The target is a thioredoxin from Mycoplasmatota, a member of a family of small proteins that reduce disulfide bonds. The binding site spans the surface beside its active-site cysteines, neighboring loops and the start of the last helix.

Target sequence: MLKELNKEQVLQEIQTGKPKLLVFYAQWCGPCRMYKSSLEEIASKDGLDVLRVDIDAHKEFAGEAGVQSIPFSQVYNNGKLVKQFTGFKPYEVLKQDVQEILK

Starting nanobody (VHH): QVQLVESGGGMVQPGGSLRLSCAASGFTFSDYTMSWVRRAPGKGPEWVSYIENIRDRILYADSVKGRFTISRDNAKNTLYLQMNSLKPEDTALYYCARIPYSPGDRFYWGQGTQVTVSS

Predicted starting complex, target first:
Amino acid sequence: MLKELNKEQVLQEIQTGKPKLLVFYAQWCGPCRMYKSSLEEIASKDGLDVLRVDIDAHKEFAGEAGVQSIPFSQVYNNGKLVKQFTGFKPYEVLKQDVQEILK
Amino acid sequence: QVQLVESGGGMVQPGGSLRLSCAASGFTFSDYTMSWVRRAPGKGPEWVSYIENIRDRILYADSVKGRFTISRDNAKNTLYLQMNSLKPEDTALYYCARIPYSPGDRFYWGQGTQVTVSS
Repeated sequence: MLKELNKEQVLQEIQTGKPKLLVFYAQWCGPCRMYKSSLEEIASKDGLDVLRVDIDAHKEFAGEAGVQSIPFSQVYNNGKLVKQFTGFKPYEVLKQDVQEILK
Repeated sequence: QVQLVESGGGMVQPGGSLRLSCAASGFTFSDYTMSWVRRAPGKGPEWVSYIENIRDRILYADSVKGRFTISRDNAKNTLYLQMNSLKPEDTALYYCARIPYSPGDRFYWGQGTQVTVSS
């Protein structure tokens, strides 16, 4: 399931060491709404923990993460940032681009 | 300035065909992954098709697989969508989109071209 989190909750999730996909978004963002469908699919089909942060509610955290355009994605594994990218990805592209942490 | 101008929409009967074009300017077209997105009346945007800049990956939404074909001509800076076997549920405003590939890059969309499938 997709989780809507603040900074402290995100850090707690990352500290588990389990694979996480962290996504910064805004409600006014059309591509972010399209991306949500891909996120729901990878969470349900592949069991990936998806963490979502609304940049309008969490401006300081978004700035600290280096968000310059949305949607913005960060992939964490073993408590460390291993990959990041911008823009929406269809489910099949997203799955391929993060498949190393799905196993 | 990045510009994306869609054309080729119109009214067709169910089962008909249309070919959409998107003229791109203001950026190096061949460097970018491109997509078609549509917005049906009263609904949010829906991804339709996706083509990478070197055509390594071409993908379609399940609702259009087998009926729509995305293509691009990098020499002409043009993106295409061939739409066959059109259905009433394909009625929408169709947008050409440039997909960002690096931090700080952004989405760009055109004004859209209307496709109406009705008896």

Numbering runs sequentially along each chain and follows no antibody scheme. All structures and binding outcomes here are computed, not measured.

In the starting model, the nanobody's framework residues V37, P45, W47 and W109 cover target G30, P31, M34, F88 and P90. CDR2 faces target P90 and the helix carrying E92, V93, Q96 and D97, while CDR3 reaches target S69, T86 and G87. This design is the first lead. Each candidate is made from the current lead, and its mutations are kept only if predicted binding improves.

## Candidate 1: P103F/F107V

Against the current lead, P103F/F107V likely loses on predicted binding. In CDR3, P103 only grazes target Q68, F72 and T86, while F107 rests against target P31. The pair adds an aromatic ring at one position and removes one at the other. No reliable complex emerges, so neither mutation can be singled out.

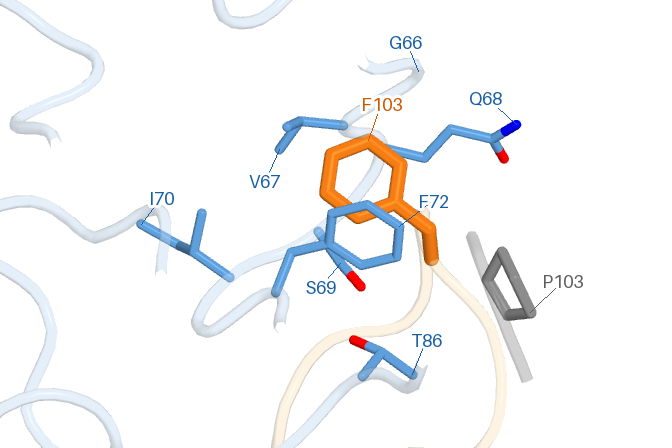
P103F overlaid on the lead's pose, with the old side chain gray, the new one orange and target residues, including Q68, F72 and T86, blue. In every panel, a dashed line is a polar contact in that particular model; the text follows the consensus of the predictions, so the two can differ.

## Candidate 2: F107W

Here F107W lowers predicted binding. Aromatic rings generally sit well against proline, as the binder's F107 does against target P31, yet the tryptophan variant cannot be placed with confidence. Its double ring may be too large for this spot.

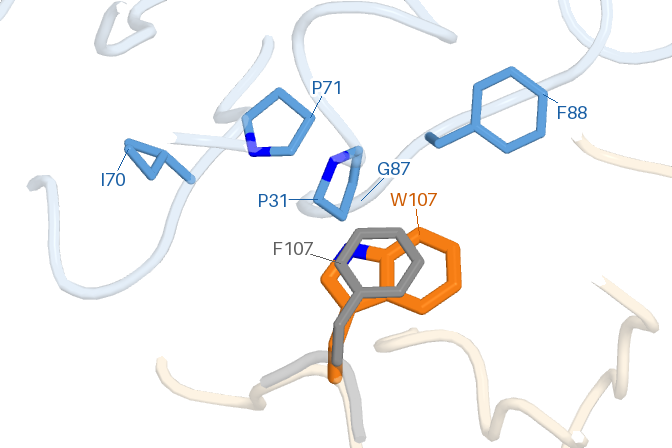
F107W with target P31, I70, P71, G87 and F88.

## Candidate 3: R57L

Grafting R57L onto the current lead is predicted to loosen its grip on the target. R57 in CDR2 lies against target V93 and Q96, hydrogen-bonds to Q96 and forms a salt bridge with D97. Leucine offers hydrophobic surface but neither polar interaction, which may explain why its binding mode is uncertain.

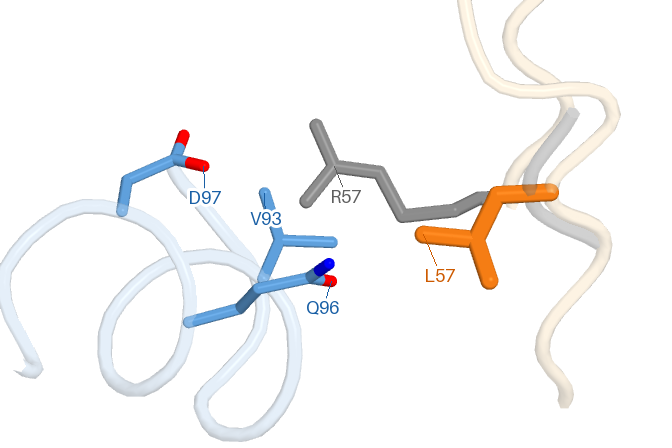
R57L overlaid on the lead's pose, beside target V93, Q96 and D97.

## Candidate 4: R57H

Compared with the current lead, R57H is expected to lose on binding. Histidine can form hydrogen bonds, but it is shorter than arginine and mostly uncharged, so it probably cannot engage target Q96 and D97 in the same way. The model offers no dependable geometry to check this.

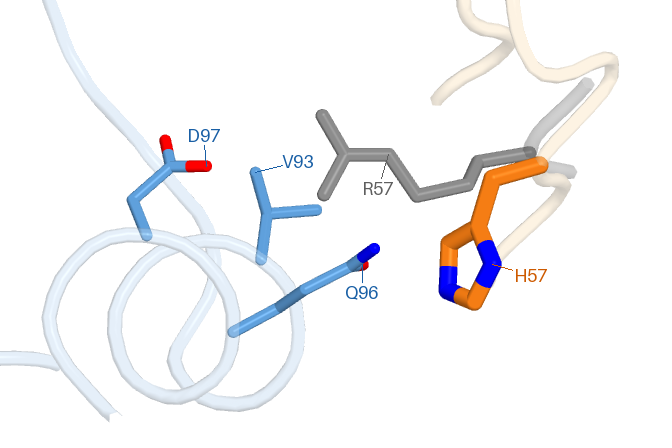
R57H with target V93, Q96 and D97.

## Candidate 5: R57Y

Here R57Y reduces computed binding. Tyrosine has more reach than histidine and carries a hydroxyl, but the complex is again unresolved. Like leucine and histidine, it lacks arginine's full positive charge, suggesting that the pairing with target D97 matters.

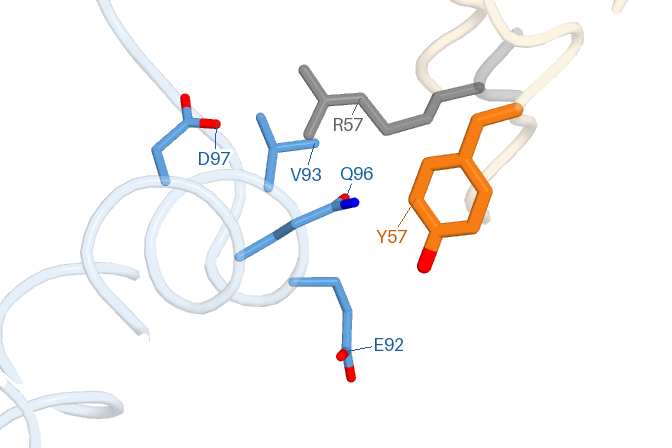
R57Y with target E92, V93, Q96 and D97.

## Candidate 6: Y50T/D105K

Adding Y50T/D105K weakens the current lead's modelled hold, so the starting design stays in place. Y50 in CDR2 covers target P90 and V93, and D105 in CDR3 makes a backbone hydrogen bond to target S69. Threonine removes the ring and lysine reverses a charge. Without a trustworthy pose, either or both could be responsible.

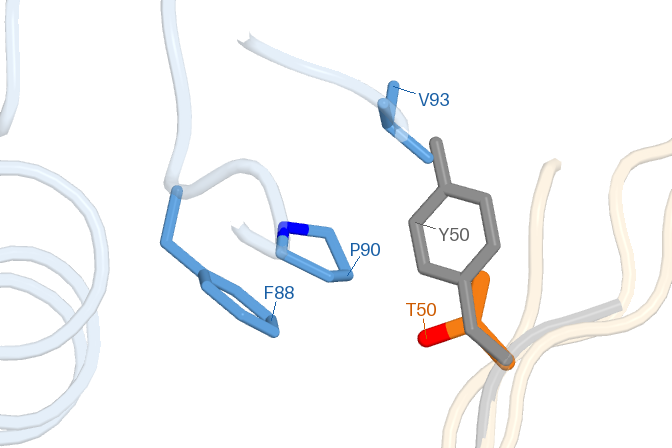
Y50T overlaid on the lead's pose, near target F88, P90 and V93.

## Candidate 7: L59S/Y101D

Against the current lead, L59S/Y101D wins on predicted binding by a wide margin, and both mutations are carried forward. In CDR2, L59 lies against target E92, whereas the smaller S59 meets target P90. Position 101 in CDR3 only brushes target T86, as either tyrosine or aspartate.

The surrounding interface also shifts. Binder F107 gains contact with target M34, and binder P100 leaves target T86. Binder R57 gives up its packing against target V93 and Q96 but keeps its hydrogen bond and salt bridge. Removing a greasy side chain from beside a glutamate may let the nanobody settle better, but the gain cannot be assigned to either mutation alone.

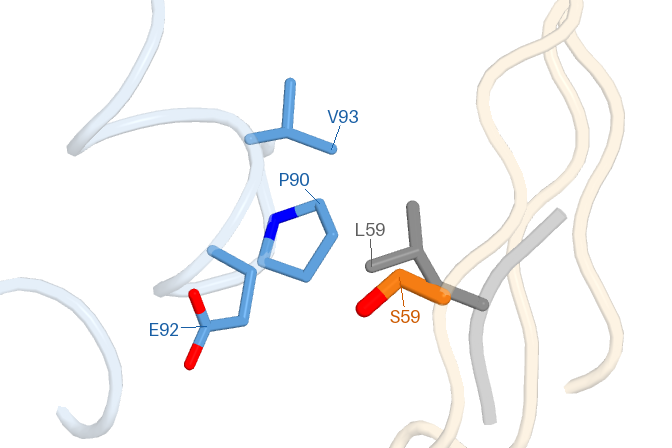
L59S with target P90, E92 and V93.

## Candidate 8: R55H/S59K

Here R55H/S59K sharply lowers predicted binding. In the lead's CDR2, R55 forms a salt bridge with target D97 and S59 touches target P90. Histidine would probably give up that bridge, and lysine may crowd the proline. The candidate has no convincing placement, and the two effects cannot be separated.

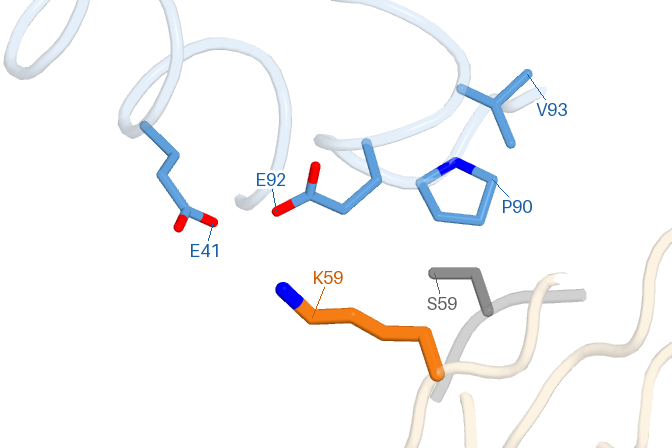
S59K with target E41, P90, E92 and V93.

## Candidate 9: R57V/F107Y

Grafting R57V/F107Y onto the current lead greatly loosens its predicted grip. Valine cannot reproduce arginine's polar bonds to target Q96 and D97, and tyrosine adds a hydroxyl to the ring that lies against target P31 and M34. The modelled complex is too uncertain to show how either change is accommodated.

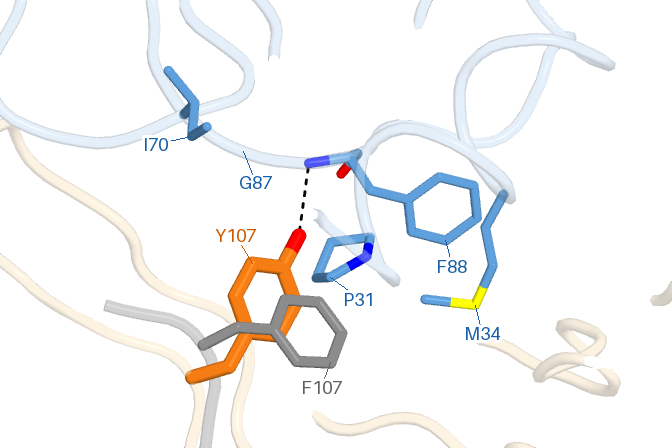
F107Y with target P31, M34, I70, G87 and F88.

## Candidate 10: P100Y

Relative to the current lead, P100Y likely loses on computed binding. In CDR3, proline touches target G87, and tyrosine extends that contact to T86. However, binder P45 parts from target M34, and binder D105 loses its backbone hydrogen bond to target S69. The rigid proline may hold the loop in a shape that suits the wider interface.

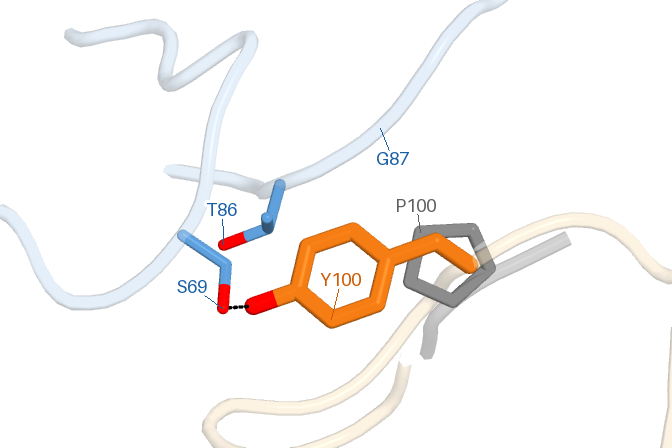
P100Y with target S69, T86 and G87.

## Candidate 11: F107L

Here F107L causes a large drop in predicted binding. Leucine is hydrophobic, like the phenylalanine that meets target P31 and M34, but the model no longer settles on a pose. This CDR3 position seems to need a flat ring more than hydrophobicity alone.

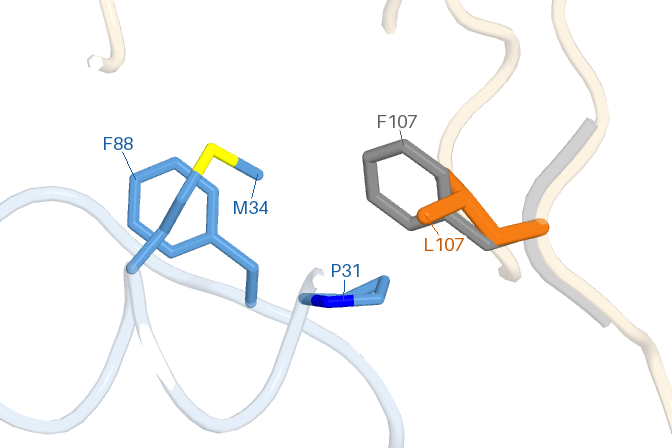
F107L overlaid on the lead's pose, beside target P31, M34 and F88.

## Candidate 12: R57V

Introducing R57V alone is predicted to weaken the current lead's hold severely. Short, nonpolar valine has nothing to pair with target Q96 or D97, and no credible complex results. This mutation is enough to account for the loss with R57V/F107Y, which leaves the effect of F107Y unknown.

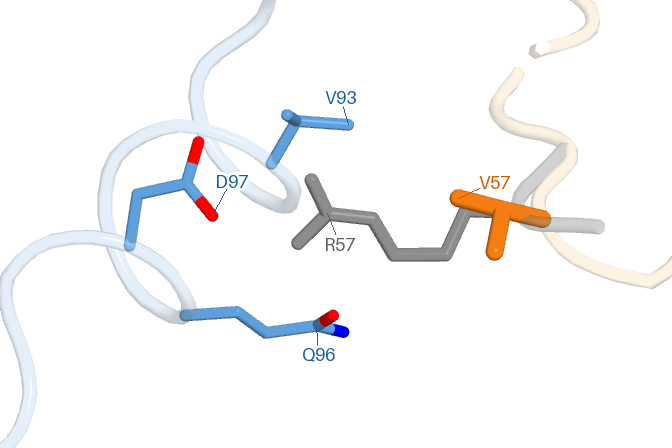
R57V overlaid on the lead's pose, near target V93, Q96 and D97.

## Candidate 13: G104L

Against the current lead, G104L is expected to lose on binding. G104 in CDR3 only skims target Q68 and S69, whereas leucine presses against Q68. Nearby, binder P100 regains target T86, binder S102 makes a backbone hydrogen bond to that threonine, and binder P103 meets target F72. These added contacts do not explain the loss, though the loop may need glycine's flexibility.

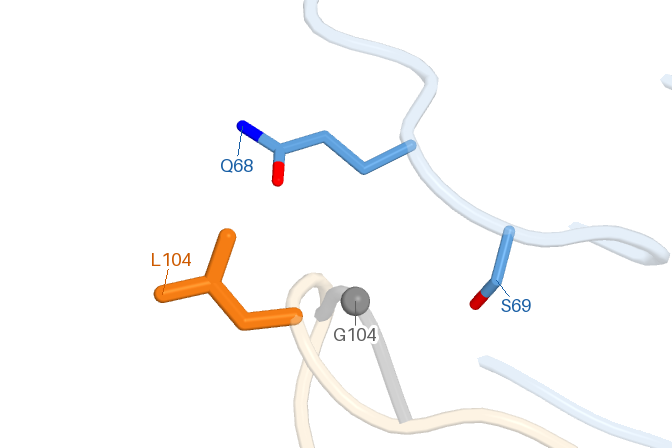
G104L with target Q68 and S69.

## Candidate 14: S59N

Here S59N strongly lowers modelled binding. The CDR2 serine sits against target P90, and with asparagine the nanobody's placement becomes unreliable. Both residues are polar, so size is the likelier problem. That reading also fits the paired changes involving leucine and lysine at this position.

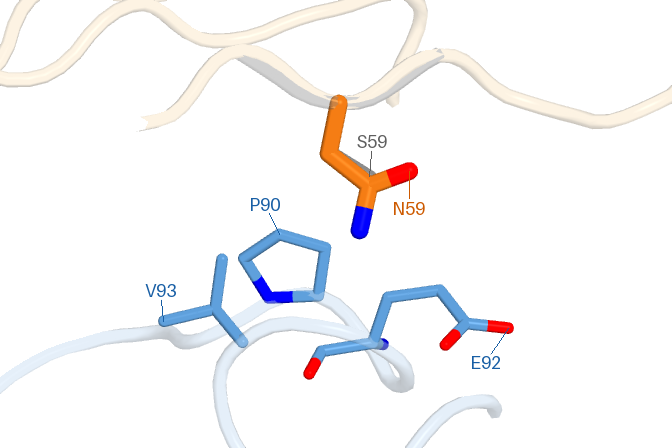
S59N overlaid on the lead's pose, beside target P90, E92 and V93.

## Candidate 15: Y50V

Grafting Y50V onto the current lead greatly loosens its computed grip. In this lead, the CDR2 tyrosine spreads across target F88, P90 and V93. Valine is probably too short to cover that hydrophobic patch, although the uncertain pose leaves its contacts unknown.

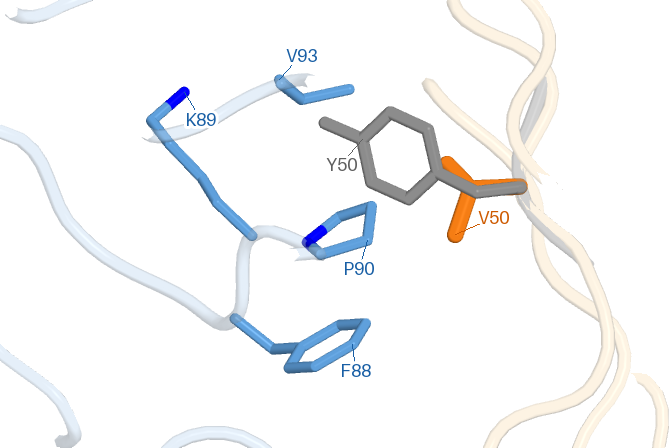
Y50V overlaid on the lead's pose, with target F88, K89, P90 and V93.

## Candidate 16: D105R

Compared with the current lead, D105R falls behind on predicted binding. The backbone hydrogen bond from this CDR3 position to target S69 survives. Binder P100 also picks up target T86, and binder G104 gains a backbone hydrogen bond to target Q68. The contacts do not account for the decline.

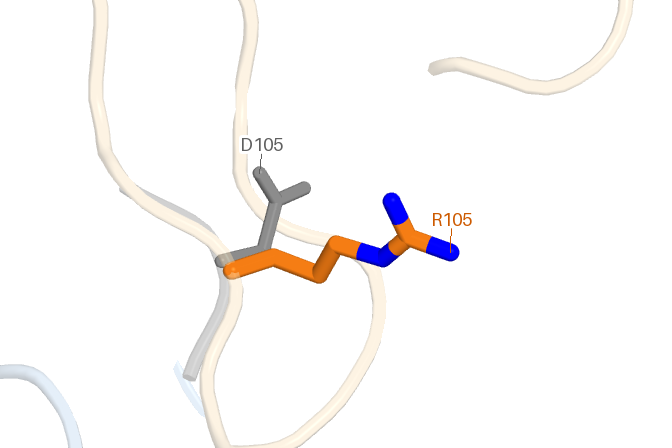
D105R, with no target residue close enough to be drawn.

## Candidate 17: R55K

Here R55K raises predicted binding, and it joins L59S/Y101D in the current lead. Lysine preserves the positive charge in CDR2 and forms a salt bridge with target D97, just as arginine does. The slimmer side chain may fit more easily, but the contacts themselves show no reason for the gain.

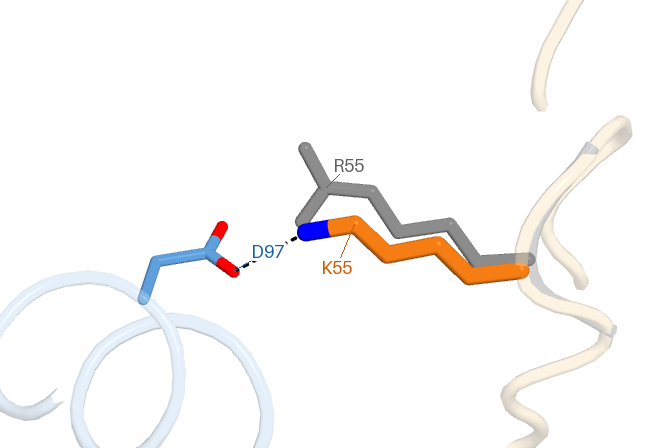
R55K with target D97.

## Candidate 18: F107H

Adding F107H improves the current lead's predicted grip, and the mutation is kept. Before the change, the CDR3 phenylalanine contacts target P31, G87 and F88. Histidine stays against P31 and G87 and trades the packing against F88 for a hydrogen bond to its backbone. A compact, flat ring with a polar edge plausibly suits this spot better than bulky tryptophan or aliphatic leucine.

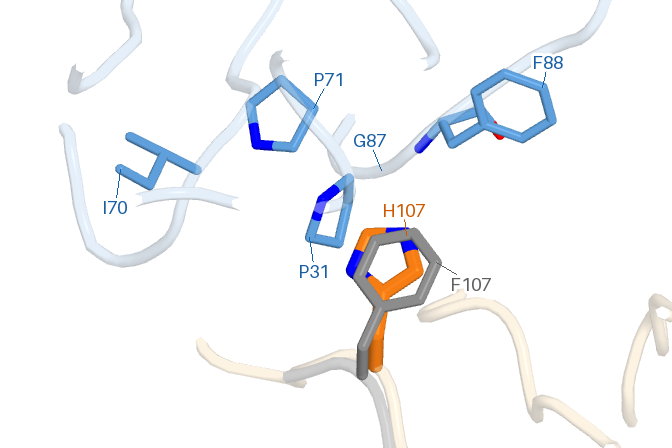
F107H with target P31, I70, P71, G87 and F88.

## Candidate 19: Y50H

Against the current lead, Y50H loses heavily on predicted binding. Histidine keeps a ring in CDR2, but a smaller and more polar one than the tyrosine covering target F88, P90 and V93. No well-defined complex is found. As with valine, poorer coverage of this hydrophobic patch is a reasonable explanation.

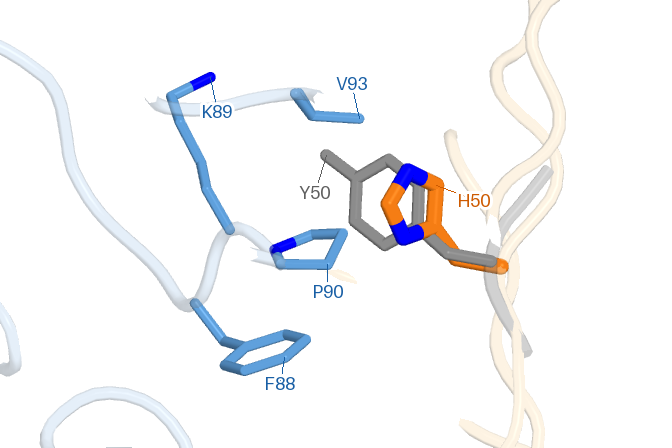
Y50H overlaid on the lead's pose, near target F88, K89, P90 and V93.

## The resulting design

The best design overall is candidate 18, which carries R55K/L59S/Y101D/F107H. It is predicted to bind far better than the starting nanobody, and its interface is modelled with confidence.

Final sequence: QVQLVESGGGMVQPGGSLRLSCAASGFTFSDYTMSWVRRAPGKGPEWVSYIENIKDRISYADSVKGRFTISRDNAKNTLYLQMNSLKPEDTALYYCARIPDSPGDRHYWGQGTQVTVSS

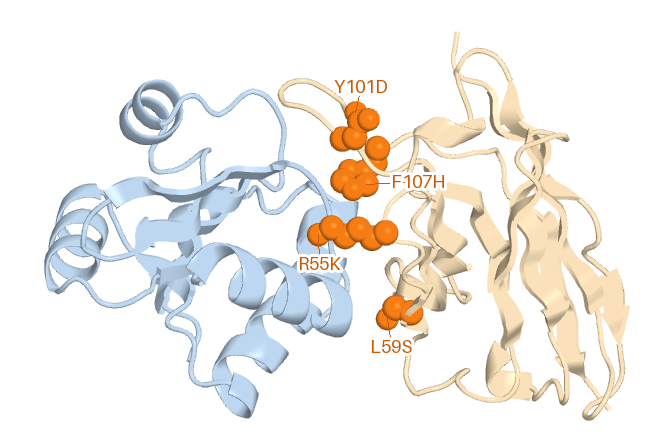
The whole final complex, with the target pale blue, the binder pale orange and the side chains changed by R55K/L59S/Y101D/F107H as orange spheres.

## What this target wants from a binder

The predictions favor broad coverage of the target's nonpolar surface. Binder W47 and Y50 lie over target F88 and P90, with Y50 also reaching V93, and every candidate that shrinks Y50 fares worse. Binder V37, P45 and W109 cover target G30, P31 and M34, although no mutation tests the framework.

At target D97, the predictions favor long, positively charged side chains: lysine at binder position 55 and arginine at 57, which also hydrogen-bonds to target Q96. Binder K65 adds a salt bridge with target E92. Like charges remain close between binder E52 and target D97, and between binder D62 and target E41, with untested consequences.

Beside target P90, a small serine is preferred at binder position 59, though its benefit is not separated from that of Y101D. At binder position 107, histidine does best, resting against target P31 while bonding to the backbone of target F88.

The changes to avoid are uncharged replacements for binder R57, smaller residues at 50, larger ones at 59, and tryptophan or leucine at 107. In CDR3, the predictions also favor keeping P100, G104 and D105, where larger side chains can add contacts and still lower computed binding.